Scientist: The target is a bacterial acyl carrier protein: MVLEKLKKIISEQFDIDEENITMDSSFQDDLNADSLDLVELIMAIEDEFDLEVDDDEVDKIKTVGDAVEYIQKTTDLE

The starting binder is a nanobody: EVQLVESGGGLVQAGGFLRLSCELRGSSFDGVTMAWFRQAPGKEREFVAGMYRVANYAEFVKGRFTISRDNAKSTVYLQMSSLKPEDTAIYFCARTYVFDGIYRPGYVKYWGRGTQVTVSS

Predicted structure:
């Protein structure tokens, strides 16, 4: 599942328990991500899911839910 | 496998011209930001120019360099004019992310191997 994989990536990067990560979690407001954190996260997503995030779409990804939806739309994963 | 293939570097006299090219192979080109960075001996890599839909330049460029891209060839260019000895550096092509209009080496996903530009007086 996309959400389960994404939670593991976020948990490792931000040192947060997976159970504290929800679809509504904001990267900037709730997870305190700065610009470098967001770059690292996008790169990790691209590697894990073998995809390329268009730069027009980067600004639209603000929450964990946004990332899950983007990955699901771009791949056949659930 | 992703590759950035740079060409066009060389030795040129002050006031001269060079055109750098960089082809992105093995990855989608149309939706990504491409940039040029440079590194002089003993210095950190610094941003020169970057482009997705709009070109952005470091202040030191001051209209001397023009970045452009050809999506059909998956290639980004740096047209360099009015070259100065202080432009001497290794020039690196990069596929990079950008936040708030800011380019940083830490945002680069893929680096080229670099091409040497040497400007003599």
């Amino acid at each position: 599942m996309v959400l389960e994989k994404l939670k593991k990536i976020i948990s490792e990067q931000f040192d947060i328990d997976e159970e504290n990560i929800t679809m509504d979690s904001s990267f900037q407001d709730d997870l305190n991500a700065d610009s470098l954190d967001l770059v690292e996260l996008i790169m990790a997503i691209e590697d894990e899911f073998d995809l390329e995030v268009d730069d027009d779409e980067v600004d639209k990804i603000k929450t964990v839910g946004d990332a899950v939806e983007y990955i699901q739309k771009t791949t056949d994963l659930e | 496998e992703v590759q950035l293939v740079e060409s066009g570097g060389g030795l040129v006299q002050a006031g001269g011209f060079l055109r750098l090219s960089c082809e992105l192979r093995g990855s989608s080109f149309d939706g990504v930001t491409m940039a040029w960075f440079r590194q002089a001996p003993g210095k950190e890599r610094e941003f020169v120019a970057g482009m997705y839909r709009v070109a952005n330049y470091a202040e030191f460029v001051k209209g001397r360099f023009t970045i452009s891209r050809d999506n059909a060839k998956s290639t980004v260019y740096l047209q360099m004019s009015s070259l100065k000895p202080e432009d001497t550096a290794i020039y690196f092509c990069a596929r990079t992310y950008v936040f708030d209009g800011i380019y940083r080496p830490g945002y680069v996903k893929y680096w080229g191997r670099g091409t040497q530009v040497t400007v003599s007086s």

Where do they meet?

Colleague: The target offers a largely hydrophobic helical patch (Ser35, Leu36, Leu38, Val39, Ile42, Met43) beside an acidic stretch (Glu46, Asp47, the Glu52-Val53-Asp54 loop, Asp55, Asp56). Nanobody numbering is sequential and follows no antibody scheme. All structures and binding effects here are predictions, not experimental findings.

Scientist: Binder Phe99 rests on target Ser35, Leu38, Val39 and Val58, and binder Tyr107 on target Ser35, Leu36 and Val39. What do F99I and Y107S do in CDR3?

Colleague: Predicted binding hardly changes, so the start remains the working design. Ile99 keeps the same partners and Ser107 only target Val39. New hydrogen bonds elsewhere may compensate.

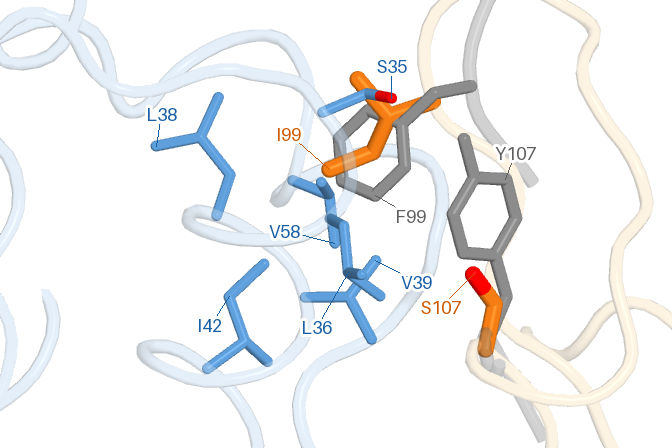
F99I and Y107S near target Leu36, Leu38 and Val39, with old side chains gray, new ones orange and target residues blue. Here and below, any dashes link polar atoms that lie close in one sampled model; the text goes by what most predictions agree on, which may be fewer bonds.

Scientist: And S27Y in CDR1, where the serine hydrogen-bonds to target Glu52?

Colleague: It performs about the same in silico and is set aside. The tyrosine lies against target Glu52 and hydrogen-bonds to Glu46, without evident benefit.

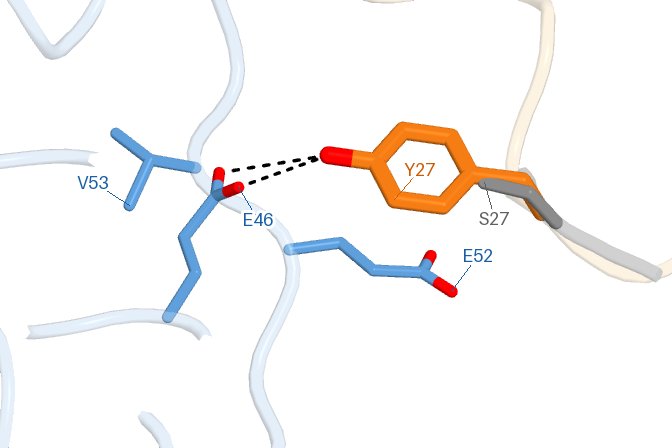
S27Y beside target Glu46 and Glu52.

Scientist: What about S28D, G31P, Y52I and Y107T? Ser28 grazes target Glu52, Gly31 pairs backbones with target Asp55, Tyr52 contacts target Asp55 and Asp56, and Tyr107 covers the hydrophobic patch.

Colleague: This candidate underperforms in silico and has no reliable pose. Proline lacks a backbone NH and might disrupt the pairing, but no swap can be singled out.

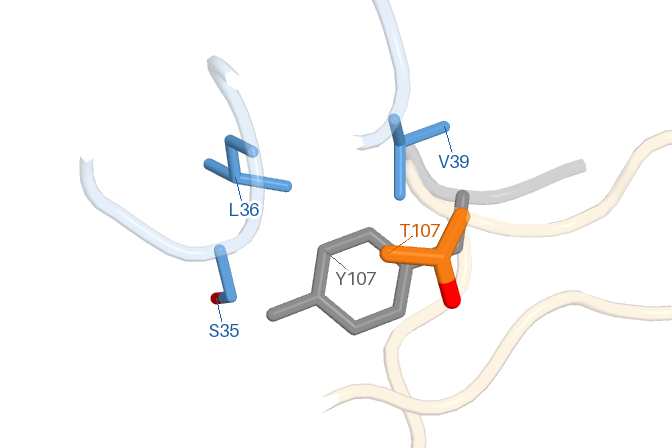
Y107T near target Ser35, Leu36 and Val39.

Scientist: Consider Y52R, R53T, G106E and Y107F. Besides those two tyrosines, this replaces Arg53, salt-bridged to target Asp56, and Gly106, which skims target Leu36 and Val39.

Colleague: It is predicted to bind more weakly, with uncertain placement. Removing a salt bridge and adding a carboxylate may both suit an acidic target poorly.

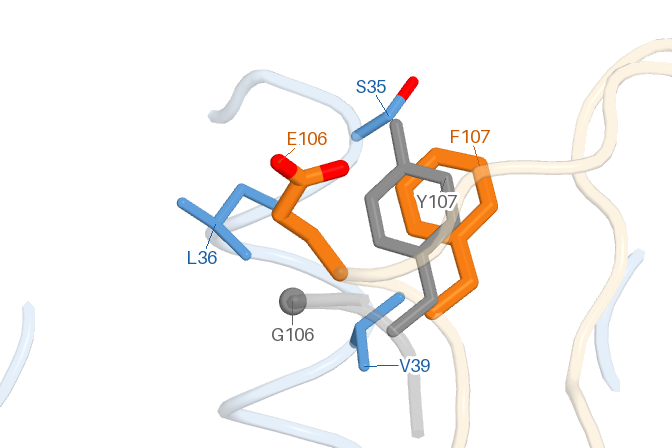
Y107F and G106E near target Ser35, Leu36 and Val39.

Scientist: Suppose S27Y comes with K109R? The serine bonds to target Glu52, while the lysine touches target Met43 and pairs with Glu46.

Colleague: The pair outperforms the start in silico and becomes the working design. Tyr27 again meets target Glu46 and Glu52, while Arg109 keeps target Met43 and bridges both Glu46 and Asp47. Binder Arg95 and Tyr97 also gain bonds to the backbone of target Val53. Since S27Y alone is neutral, arginine's broad charged group probably makes the difference, perhaps with the tyrosine's help.

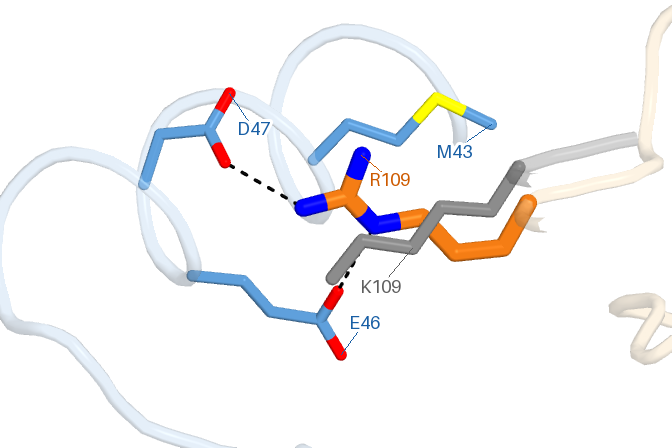
K109R beside target Met43, Glu46 and Asp47.

Scientist: How about G31K, Y52N, F99V and Y107I? The first two positions hold target Asp55, and the others sit on the hydrophobic patch.

Colleague: That underperforms the working design in silico. Val99 and Ile107 still reach the patch, but Lys31 trades the backbone bond for contact with target Asp54, Asn52 has no lasting partner, and binder Arg53 loses its salt bridge. A looser hold on the acidic stretch is a plausible cause.

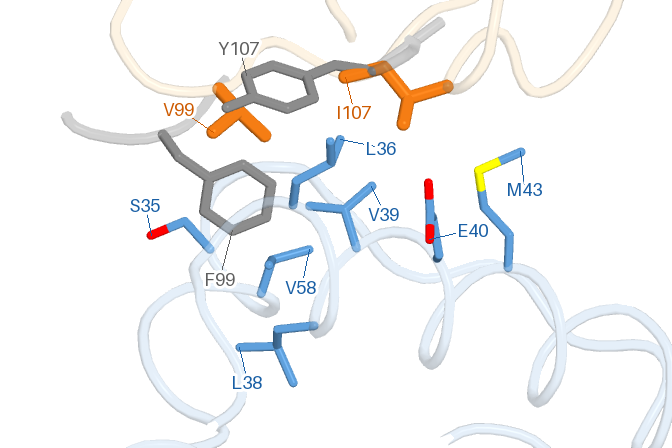
F99V and Y107I near target Leu36, Val39 and Met43.

Scientist: Binder Arg95 pairs with target Asp55 and bonds to the Val53 backbone, while binder Gly106 skims the patch. What happens with R95H and G106M?

Colleague: The candidate is predicted to bind far more weakly and finds no dependable pose. Shorter, mostly neutral histidine probably forfeits the salt bridge, though methionine may contribute.

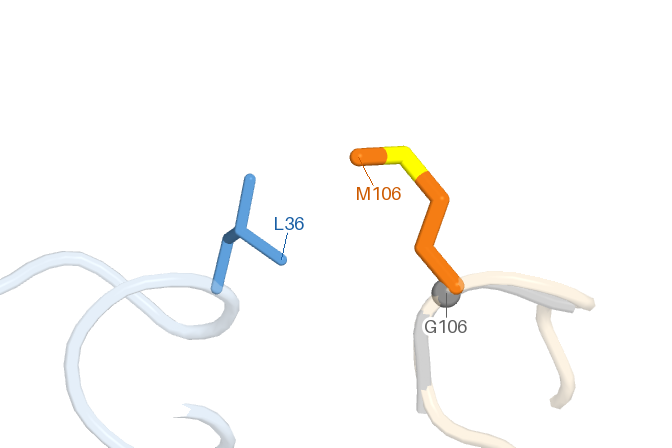
G106M beside target Leu36.

Scientist: Take Y27K, R95W, Y107F and R109Y. Tyr27 and Arg109 share target Glu46, Arg95 holds target Asp55, and Tyr107 touches target Ser35 and Val39.

Colleague: It underperforms badly in silico, and its contacts are unresolved. Exchanging both salt-bridging arginines for aromatics likely spoils the charge match.

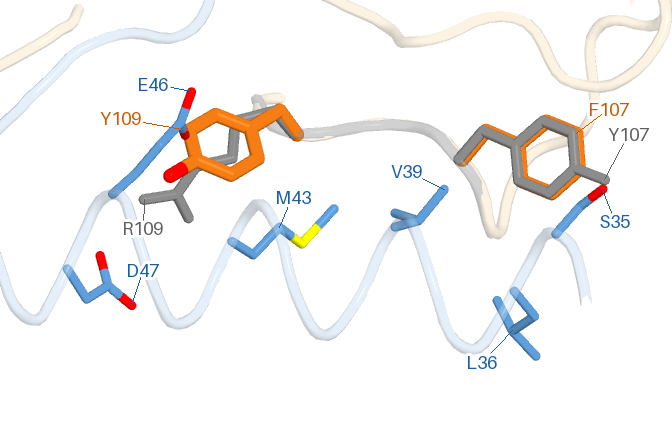
Y107F and R109Y, overlaid on the earlier design's pose, near target Val39, Met43, Glu46 and Asp47.

Scientist: And R95H alone, at the contact with target Val53 and Asp55?

Colleague: Weaker binding is predicted. His95 has no steady partner, and binder Tyr97 loses its bond to target Val53. This suggests the arginine's reach and charge matter.

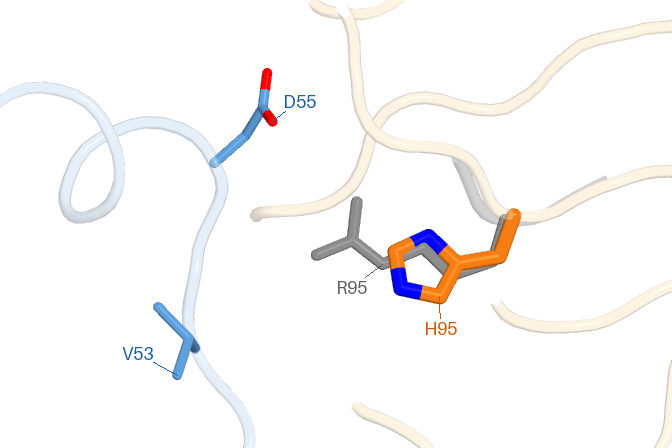
R95H beside target Val53 and Asp55.

Scientist: What of Y27S, G31E, V32Y and R109K? That reverts two partners of target Glu46, replaces the glycine bonded to target Asp55, and enlarges a valine that grazes target Asp54 and Asp55.

Colleague: Predicted binding is much weaker, with no trustworthy pose. Beyond undoing the earlier gain, the swaps may push negative charge and bulk against the target's aspartates.

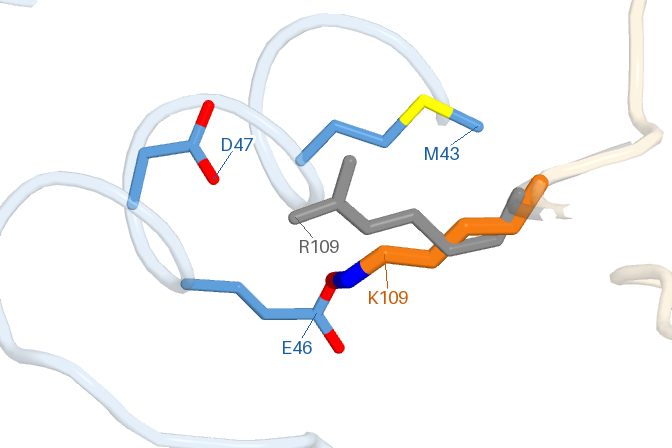
R109K near target Met43, Glu46 and Asp47.

Scientist: How do D30G, V32A, G106L and Y107F fare? Asp30 has no regular partner, Val32 and Gly106 only brush the target, and Tyr107 touches target Ser35 and Val39.

Colleague: Together they outperform the working design in silico, and all are carried forward. Leu106 settles on target Leu36, Phe107 covers target Ser35, Leu36 and Val39, and binder Tyr52 gains a bond to target Asp54. Better hydrophobic coverage and less negative charge could each help, but their shares are unknown.

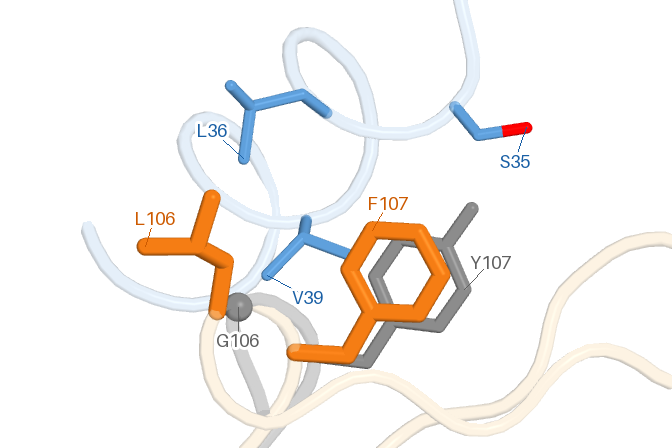
Y107F and G106L beside target Ser35, Leu36 and Val39.

Scientist: Binder Ser28 bonds through its backbone to target Glu52. What does S28W do?

Colleague: It is predicted to bind more tightly and joins the working design. The backbone bond stays, and the indole lies along target Glu52, Val53 and Asp54. That added surface apparently outweighs losses elsewhere, including binder Tyr52's bond to target Asp56.

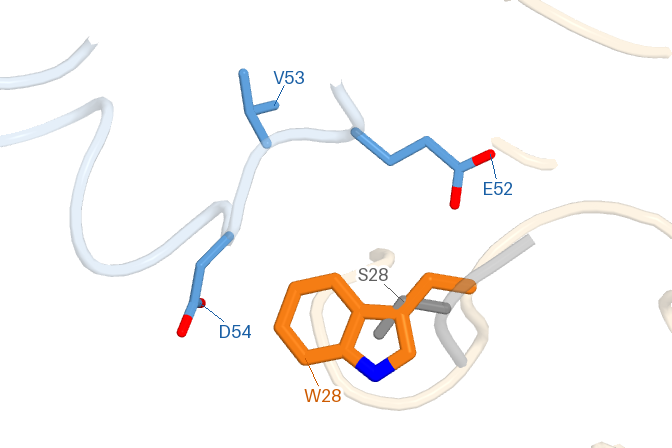
S28W beside target Glu52, Val53 and Asp54.

Scientist: And A32K, where the alanine just reaches target Asp55?

Colleague: It underperforms by a wide margin in silico. Lys32 forms a salt bridge with target Asp54 and touches Glu52, but binder Trp28 loses its packing against target Glu52 and Val53. The long side chain seems to displace a more valuable neighbor.

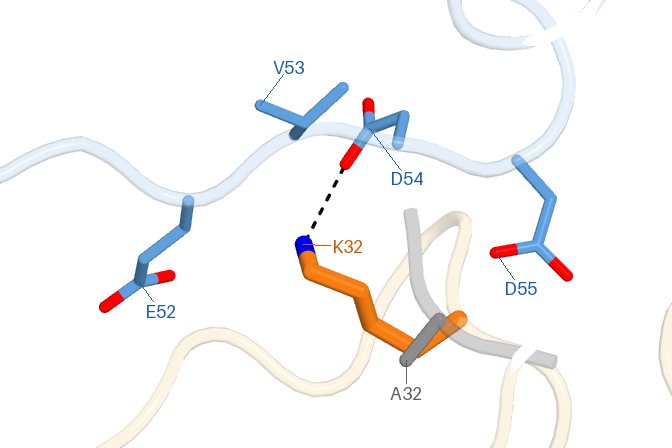
A32K near target Glu52, Asp54 and Asp55.

Scientist: What about Y27W with A32M? The tyrosine engages target Glu46 and Glu52, and the alanine grazes target Asp55.

Colleague: Far weaker binding is expected. Trp27 lies on target Leu51 and Glu52 without the Glu46 bond, Met32 also touches target Glu52, and binder Trp28 loses its hold there. Crowding may again be responsible.

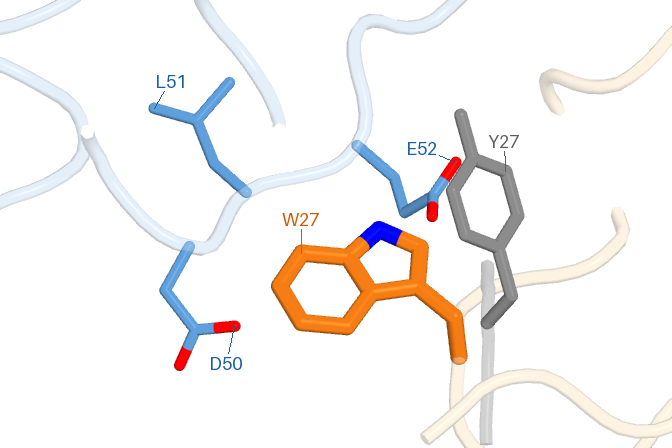
Y27W near target Asp50, Leu51 and Glu52, with the old binder overlaid on the new pose.

Scientist: Binder Arg53 and Arg95 pair with target Asp56 and Asp55, respectively. What follows from R53W and R95H?

Colleague: The candidate underperforms heavily in silico, without a convincing pose. Presumably neither replacement sustains its salt bridge.

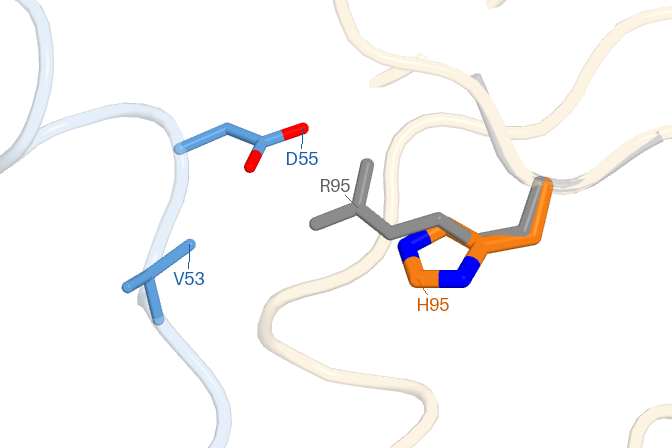
R95H, overlaid on the earlier design's pose, near target Val53 and Asp55.

Scientist: Y27F removes only the hydroxyl that bonds to target Glu46. Does that register?

Colleague: It is predicted to bind much more weakly. The ring still touches target Glu46 and Glu52, but the hydrogen bond is gone and binder Trp28 slips off target Val53. The hydroxyl may help position CDR1.

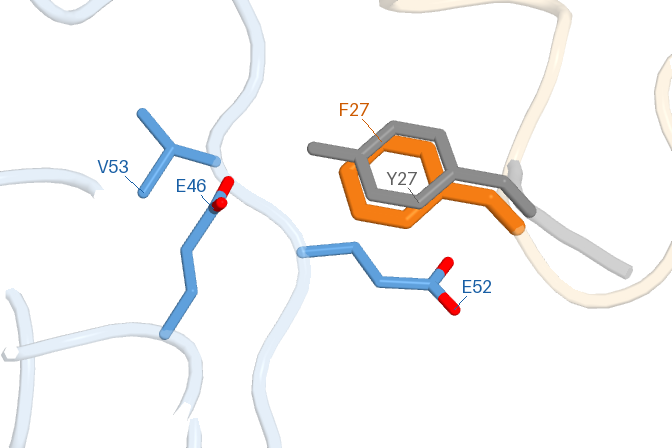
Y27F beside target Glu46, Glu52 and Val53.

Scientist: And G31N with R109K? The glycine bonds to target Asp55, and the arginine spans target Met43, Glu46 and Asp47.

Colleague: Predicted binding weakens sharply, and no clear pose emerges. Glycine's backbone freedom, arginine's double bridge or both may be missed.

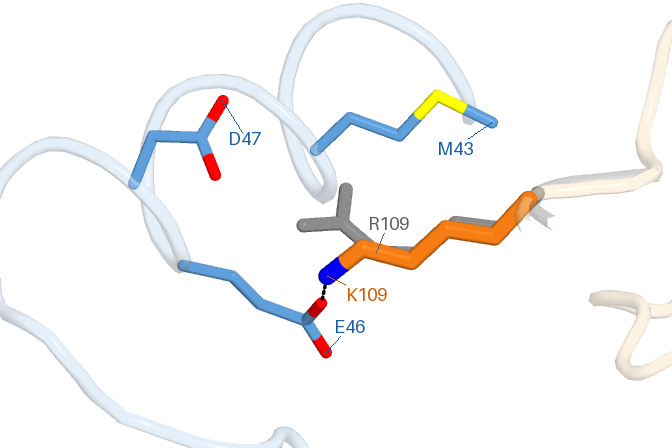
R109K beside target Met43, Glu46 and Asp47.

Scientist: Consider W28E, G31R, R53V and F99S. The old residues contact the target's loop, Asp55, Asp56 and hydrophobic patch, respectively.

Colleague: In silico this greatly underperforms and cannot be placed reliably. Losing two aromatic surfaces and a salt bridge together is a likely explanation.

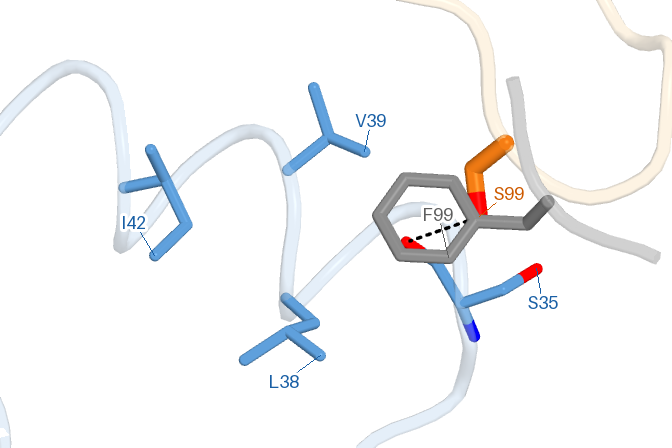
F99S near target Ser35, Leu38, Val39 and Ile42.

Scientist: What about W28R, where the tryptophan lies along target Glu52, Val53 and Asp54?

Colleague: It is predicted to bind more weakly. Arg28 hydrogen-bonds to target Glu52 and rests against it, but leaves Val53 and Asp54 uncovered. Broad packing seems to count for more here than positive charge.

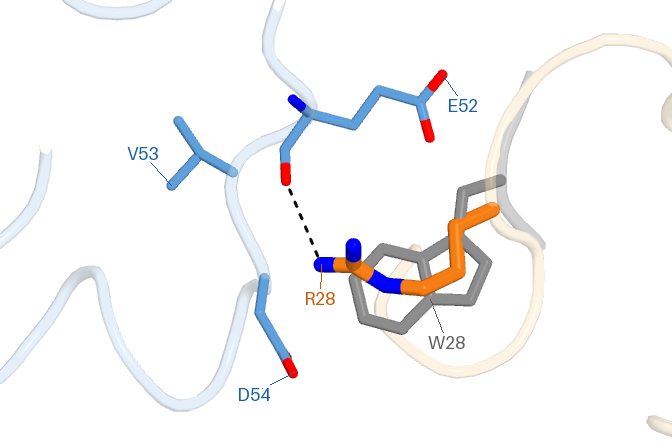
W28R beside target Glu52, Val53 and Asp54.

Scientist: Which design comes out best overall?

Colleague: The one carrying S27Y, S28W, D30G, V32A, G106L, Y107F and K109R. It far outperforms the start in silico, with a confidently predicted interface: EVQLVESGGGLVQAGGFLRLSCELRGYWFGGATMAWFRQAPGKEREFVAGMYRVANYAEFVKGRFTISRDNAKSTVYLQMSSLKPEDTAIYFCARTYVFDGIYRPLFVRYWGRGTQVTVSS

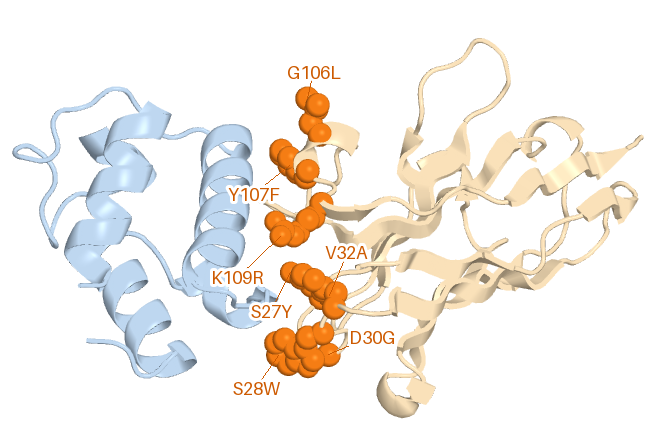
The final complex, with the target pale blue, the binder pale orange and side chains that differ from the start as orange spheres.

Scientist: So what does this target want from a binder?

Colleague: The predictions favor arginines at binder positions 95 and 109, facing target Asp55 and the Glu46-Asp47 pair, and probably at binder position 53, facing target Asp56. In CDR1 they favor Tyr27 with its hydroxyl, Trp28 across the target's loop, and a small residue at 32, while Gly31 and Thr33 hydrogen-bond to target Asp55. Binder Tyr52 meets the neighboring aspartates. Binder Tyr97, Phe99 and Phe107 cover the hydrophobic patch, where 99 and 107 appear to tolerate some variation.

They disfavor removing those arginines, adding bulk at 32 and replacing Gly31, although the evidence for binder positions 31 and 53 comes only from combined swaps. Even on this acidic target, they do not favor added positive charge that costs the packing of binder Trp28.